Biochemist: The target is a tetratricopeptide repeat protein from Planctomycetaceae: MAAEDQIYDEALKLKEAGDIEAAVAKWFEGIELNPNHAITHSALAVHLHRLGRKEEAVKHAKRVTEIEPNDAFSFTQLSVICQRCGLIPEAEEAMARAHMISGHRH

The starting nanobody, numbered sequentially, is: QVQLVESGGGLVQAGGSLRLSCVVSGSVSSNVNFGWYRQAPGKQRELVAAILASGFLYYVDSVKGRFTISKDNAKKTVYLQMNSLKPEDTADYFCNLYISGPRYLDVWGQGTQVTVSS

Backbone model:
């Protein structure tokens, strides 16, 4: 198991224990180790939004789509985060991209 | 090899409920994304619900408040609880397991038919 995967799992345990701030801090340690660790950016997007850090949440959701441009789930997540942040045109564009990718996989 | 087997589909009257199950066989890491897709006759397959490795949940607008995706890691099973079913929910429902990147994996089940009568 790579070191950034271990850090991710540790952060997840902190989140499950209810300590979202500590989980986020731990996930940031993982990004320092591997800036392209897509699942950590995905977790940061979710939990930074949960903490009200909306602009950072959008940034990390965008990073997932950049790291994995053919992953429909990354664009689905970006769409929802943008929608929750009031970025409606961006949310619609991301969802259209997710649908295009999903159709292509078949 | 990793395989997905769906079950729980069937015929139900509008307003009824069904719970779909997707059992994962084979060895797979805990860092996987799951999705339930559906495809009605003559329509494109659409993502209905997803549960990402991060814990992120997605639902298409037409099912929000009615459908719930969940997983049981001990049973290696992903569920779709479908309440307040409508005729427009009639479709073949597919479970998908997806990992991107170097450990790429994109596995689909055979599907389970859900038919909702008026």
């Amino acid at each position: 198991m790579a070191a950034e995967d271990q850090i991710y799992d540790e952060a997840l345990k902190l989140k499950e224990a209810g300590d979202i701030e500590a989980a986020v801090a731990k996930w940031f340690e993982g990004i320092e180790l591997n800036p392209n660790h897509a699942i950590t950016h995905s977790a940061l997007a979710v939990h930074l939004h949960r903490l009200g850090r909306k602009e950072e949440a959008v940034k990390h959701a965008k990073r997932v789509t950049e790291i994995e441009p053919n992953d429909a789930f990354s664009f689905t997540q970006l769409s929802v985060i943008c929608q929750r942040c009031g970025l409606i045109p961006e949310a619609e564009e991301a969802m259209a991209r997710a649908h295009m990718i999903s159709g292509h996989r078949h | 090899q990793v395989q997905l087997v769906e079950s729980g589909g069937g015929l139900v009257q509008a307003g009824g409920s069904l719970r779909l199950s997707c059992v994962v066989s084979g060895s797979v890491s805990s860092n996987v994304n799951f999705g339930w897709y559906r495809q009605a006759p003559g329509k494109q397959r659409e993502l209905v619900a997803a549960i990402l490795a991060s814990g992120f949940l997605y639902y298409v607008d037409s099912v929000k408040g009615r459908f719930t995706i969940s997983k049981d890691n001990a049973k290696k099973t992903v569920y779709l609880q479908m309440n307040s079913l409508k005729p427009e929910d009639t479709a073949d429902y597919f479970c998908n397991l997806y990992i991107s990147g170097p450990r790429y994996l994109d596995v689909w089940g055979q599907g389970t038919q859900v038919t909702v009568s008026s």

Every structure and binding outcome here is computed rather than measured.

Weaker or stronger: the binder with S30N+N31L+I99R?

Structural biologist: Stronger, by prediction, so this becomes the best design so far. In CDR1, Leu31 lies against the target's Asp5 and Tyr8, where Asn31 met Ile39. In CDR3, Arg99 makes a salt bridge to Asp5 that isoleucine cannot. Position 30 has no steady contact either way. Gripping the Asp5 helix may help, though the mutations share the credit.

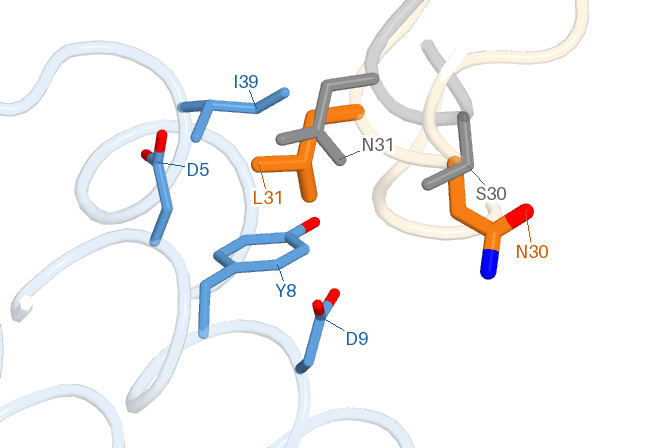
N31L and S30N near target Asp5, Tyr8 and Ile39, with old side chains gray, new ones orange and target residues blue. The close-ups each come from a single predicted structure, whose polar contacts are dashed; the text goes by what most predictions agree on, which may be fewer bonds.

Biochemist: Does V28I+L31N+Y58F+R103N reduce that design's affinity?

Structural biologist: Yes, predicted affinity falls, so we drop it. Asn31 trades the target's Asp5 and Tyr8 for Ile39 again, and Phe58 in CDR2 keeps Thr76 and Met95 but loses Val80. Positions 28 and 103 had little or no contact, so I suspect the lost packing.

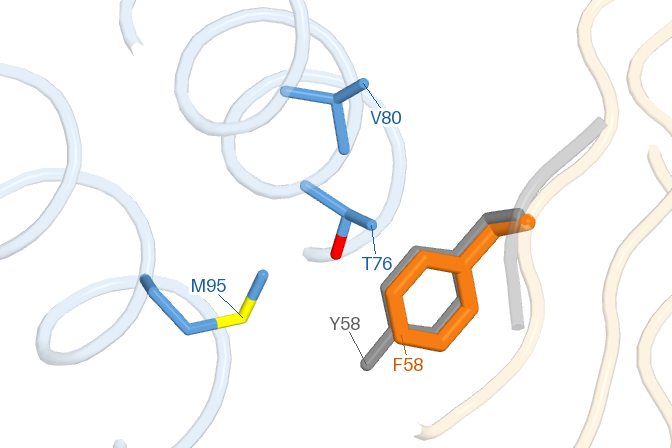
Y58F with target Thr76, Val80 and Met95.

Biochemist: If we introduce N33D, should we expect improvement?

Structural biologist: No, expect a large decline, with no reliable pose. Asn33 in CDR1 rests on the target's Phe73. Aspartate is similar in size, so its charge may be unwelcome in these surroundings.

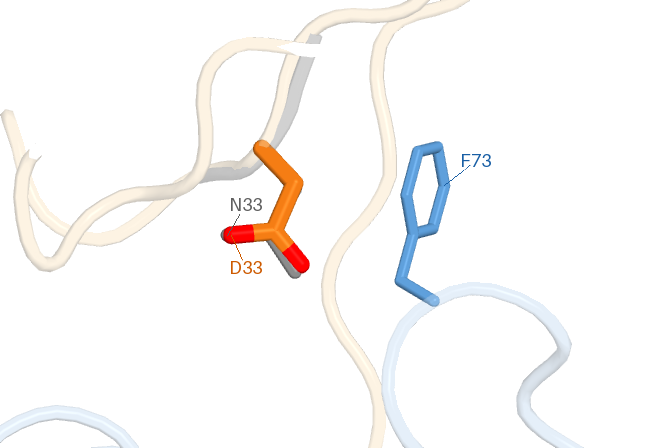
N33D laid onto the earlier pose, beside target Phe73.

Biochemist: What does F34Y do to binding?

Structural biologist: Improvement, predicted to be large, and we keep it. Either ring in this CDR1 position only grazes the target's Phe73, so direct contact doesn't explain it. Elsewhere, binder Leu31 gains Ile39 and Ala53 gains Tyr8, suggesting that the added hydroxyl helps position the loops.

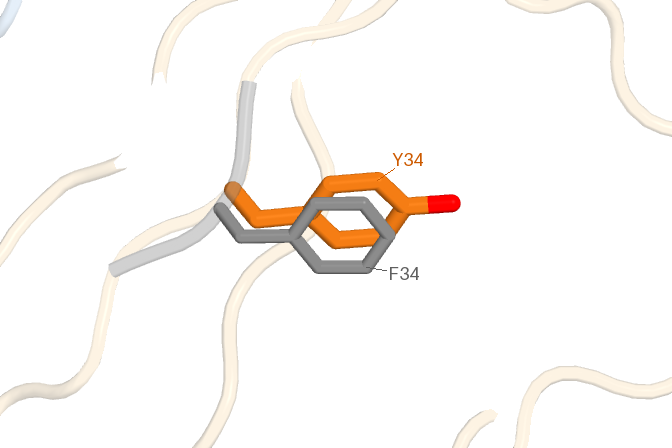
F34Y, with no target residue close enough to draw.

Biochemist: Weaker or stronger with V32P+N33D+R99L+S100G?

Structural biologist: Much weaker, by prediction, and no dependable pose emerges. The binder gives up the side chains behind Arg99's salt bridge to Asp5 and Ser100's hydrogen bond to Glu68. Proline replaces a valine that brushed the target's Ile39 and could distort CDR1, while N33D has already done poorly alone.

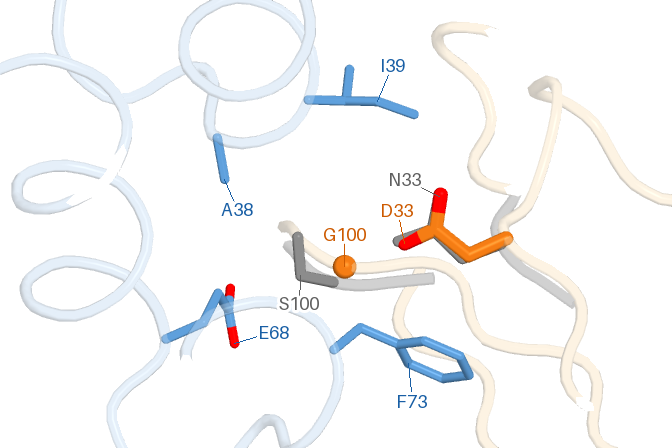
N33D and S100G laid onto the earlier pose, with target Ile39, Glu68 and Phe73.

Biochemist: Does Y98F reduce affinity?

Structural biologist: Yes, computed affinity drops sharply. Tyr98 in CDR3 lies against the target's Asp71 and Phe73 and hydrogen-bonds to Glu68. Phenylalanine keeps the packing but lacks the hydroxyl for that bond, which suggests that this acidic patch prefers a polar tip.

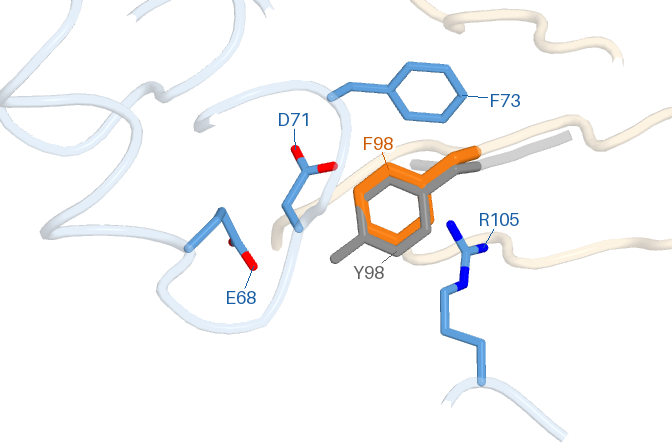
Y98F among target Glu68, Asp71, Phe73 and Arg105.

Biochemist: Should we expect S100K to improve the binder?

Structural biologist: No, expect a steep decline. Lysine still touches the target's Glu68, but serine's hydrogen bond disappears and no salt bridge replaces it. Binder Arg103 also loses a salt bridge to Asp5, and Ala53 leaves Tyr8. Perhaps the longer side chain fits poorly with its present neighbors.

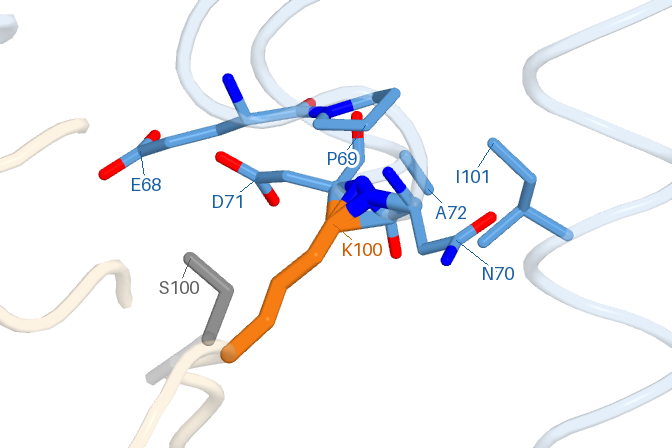
S100K near target Glu68 and Asp71, with the old binder laid onto the new pose.

Biochemist: A verdict on the effect of L31D+F56V+Y98W+D106A?

Structural biologist: Decline, a large predicted one, without a trustworthy pose. Asp31 would put negative charge by the target's Asp5. Val56 shrinks a CDR2 ring that covered Val46, Gln77 and Val80. Trp98 removes the hydroxyl bonded to Glu68, and Ala106 cannot pair with Arg105 as aspartate did. Any of these could contribute.

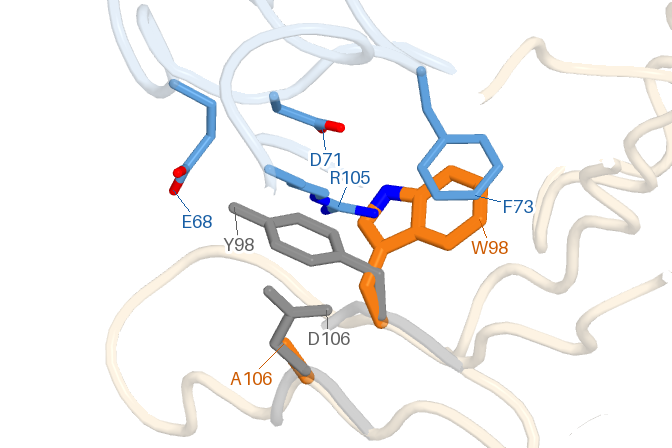
Y98W and D106A laid onto the earlier pose, with target Glu68, Asp71, Phe73 and Arg105.

Biochemist: Is the binder weaker or stronger with Y98L?

Structural biologist: Far weaker, the prediction says. Like phenylalanine, leucine meets the target's Asp71 and Phe73 but cannot hydrogen-bond to Glu68. The binder's links to Tyr8, His47 and Asp5 also thin out. Hydrophobic packing alone seems insufficient here.

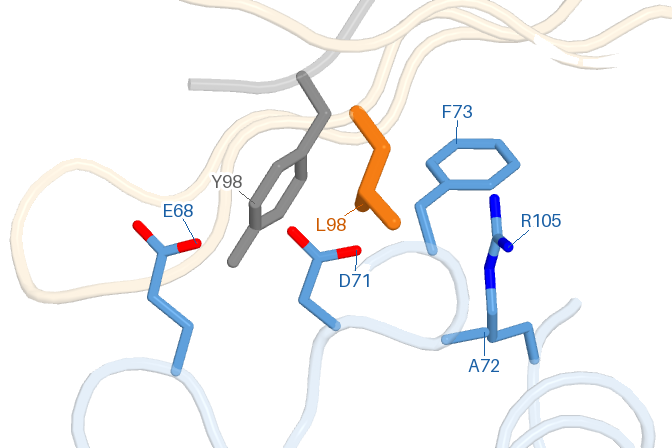
Y98L with target Glu68, Asp71 and Phe73.

Biochemist: Does Y34M lower affinity?

Structural biologist: Yes, modelled affinity falls a long way. Methionine only skims the target's Phe73, as tyrosine does, yet binder Arg99 loses its salt bridge to Asp5. With tyrosine ahead of both phenylalanine and methionine, I infer that ring and hydroxyl together support the binding loops.

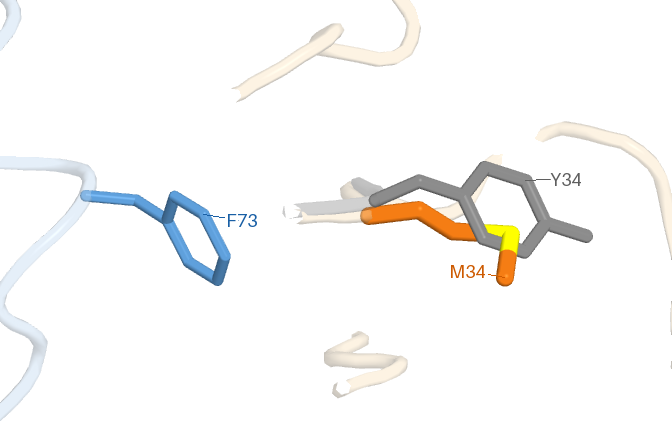
Y34M near target Phe73.

Biochemist: If we introduce L31I+R103S+D106N, should binding improve?

Structural biologist: No, expect a major decline. Ile31 keeps the target's Asp5, Tyr8 and Ile39 and adds Asp9. But CDR3 forfeits two salt bridges, Arg103 to Asp5 and Asp106 to Arg105, and neither neutral replacement holds a steady contact. Those losses are the likelier cause.

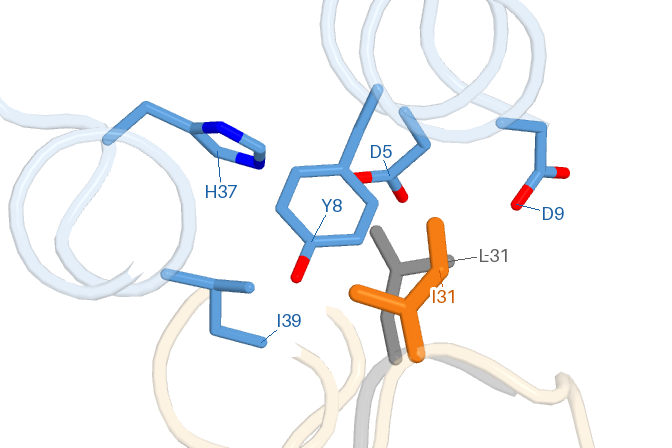
L31I with target Asp5, Tyr8, Asp9 and Ile39.

Biochemist: Sum up L52N+F56L+Y98M.

Structural biologist: Decline, predicted to be severe, with the pose left uncertain. In CDR2, polar asparagine replaces a leucine lying on the target's Phe73, and Leu56 offers less surface to Val46, Gln77 and Val80. Met98 lacks the hydroxyl for Glu68. Both hydrophobic and polar contacts probably suffer.

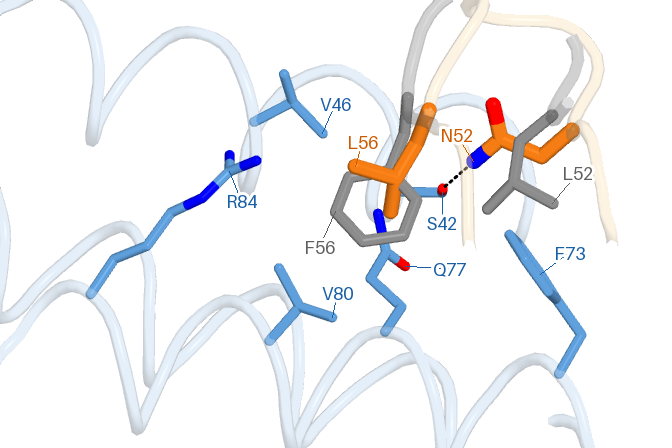
F56L and L52N with target Val46, Phe73, Gln77 and Val80.

Biochemist: Weaker or stronger with S54I?

Structural biologist: Predicted much weaker, and the binder finds no convincing pose. Ser54 in CDR2 nestles against the target's Ala43 and makes backbone hydrogen bonds with Tyr8 and His47. A bulky, branched isoleucine probably prevents such a close approach.

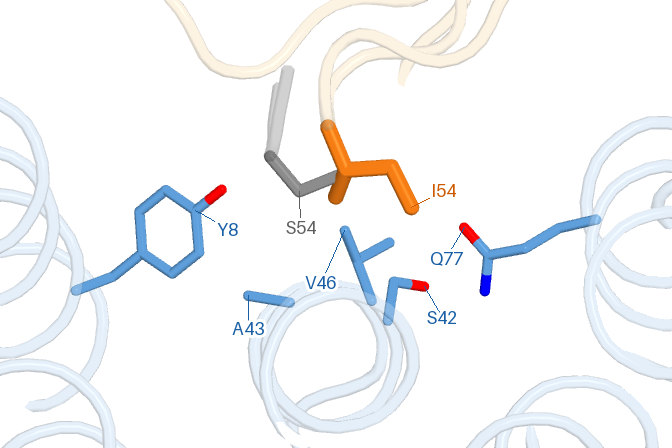
S54I with target Tyr8, Ser42, Ala43 and Val46.

Biochemist: Does Y98R reduce affinity?

Structural biologist: No, predicted affinity rises, making this the best design so far. Arginine gives up the hydrogen bond to the target's Glu68, but still lies along Asp71 and Phe73 and adds a salt bridge to Asp71. It seems to supply the polar partner that phenylalanine and leucine cannot.

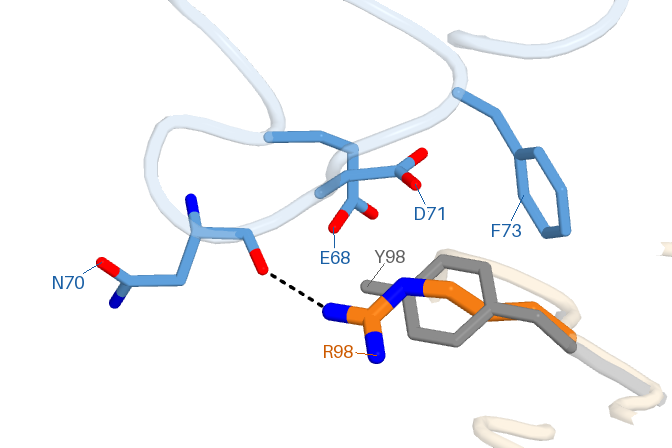
Y98R with target Glu68, Asp71 and Phe73.

Biochemist: Should we expect N33D+G35Y+R98Y+S100K to improve on that?

Structural biologist: Yes, improvement is expected, and all four carry forward. Tyr35 in CDR1 covers the target's Phe73, which glycine hardly reached, while Asp33 leaves that ring and just brushes Ile39. Tyr98 gives up the salt bridge and lies against Asp71 and Arg105. Lys100 extends its contact from Glu68 to Ala38 and Ile39. Binder Phe56 and Tyr58 also gain Phe73, and Gly101 makes a backbone hydrogen bond to Glu68.

N33D and S100K each did badly alone, so their effects evidently depend on context. Tyr35 may reorganize the contacts, but no candidate isolates it.

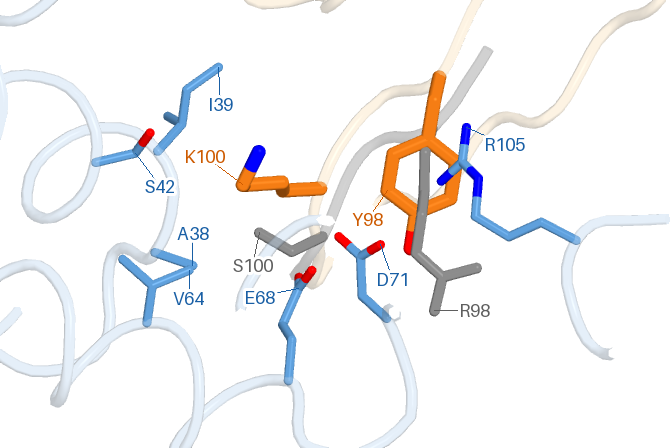
S100K and R98Y with target Ala38, Ile39, Glu68, Asp71 and Arg105.

Biochemist: And a verdict on L31I+Y98P+Y104F?

Structural biologist: Decline, a large one in the prediction, and the pose shifts. Ile31 trades the target's Ile39 for Asp9 and Leu12. Pro98 loses Asp71 and Arg105, and Phe104 loses tyrosine's hydrogen bond and packing with Glu68. Binder Arg99 also releases Asp5. Proline may bend CDR3 just as an anchoring hydroxyl is removed.

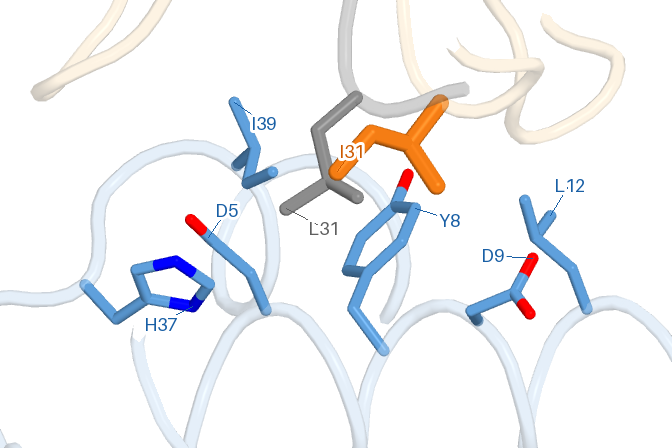
L31I with target Asp5, Tyr8, Asp9, Leu12 and Ile39.

Biochemist: Which design is best overall?

Structural biologist: The one carrying S30N+N31L+N33D+F34Y+G35Y+I99R+S100K relative to the start. It is predicted to bind far better, with a confidently modelled interface: QVQLVESGGGLVQAGGSLRLSCVVSGSVSNLVDYYWYRQAPGKQRELVAAILASGFLYYVDSVKGRFTISKDNAKKTVYLQMNSLKPEDTADYFCNLYRKGPRYLDVWGQGTQVTVSS

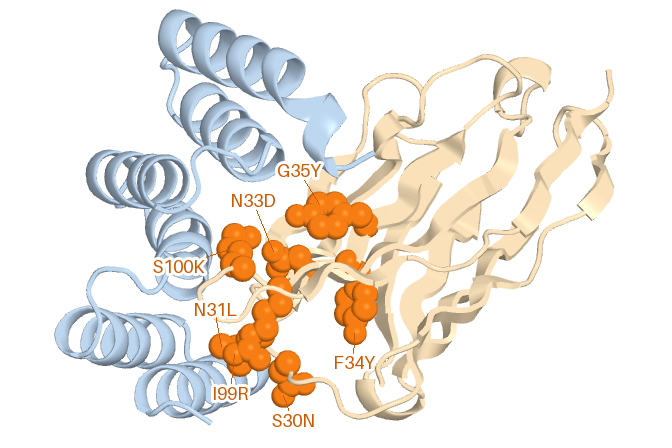
The final complex, with the target pale blue, the binder pale orange and side chains that differ from the start as orange spheres.

Biochemist: What does this target want from a binder?

Structural biologist: The predictions favor a hydrophobic cluster around the target's Phe73, built from binder Tyr35, Leu47, Ala50, Leu52, Phe56 and Tyr58, with the last two also covering Val80. They favor leucine at 31 against Tyr8 and Ile39, a small serine at 54, and tyrosine at 34, apparently as loop support.

The target's charged residues seem to want polar partners: binder Arg99 for Asp5, Tyr104 and the Gly101 backbone for Glu68, Tyr37 and Asn96 for Arg105, and tyrosine or arginine at 98 beside Asp71.

They disfavor bulk at 54, purely nonpolar residues at 98, and combinations that shrink Phe56 or strip CDR3 of its salt bridges. Asp33 and Lys100 are favored only in a combination that includes Tyr35, so they are best judged with their neighbors.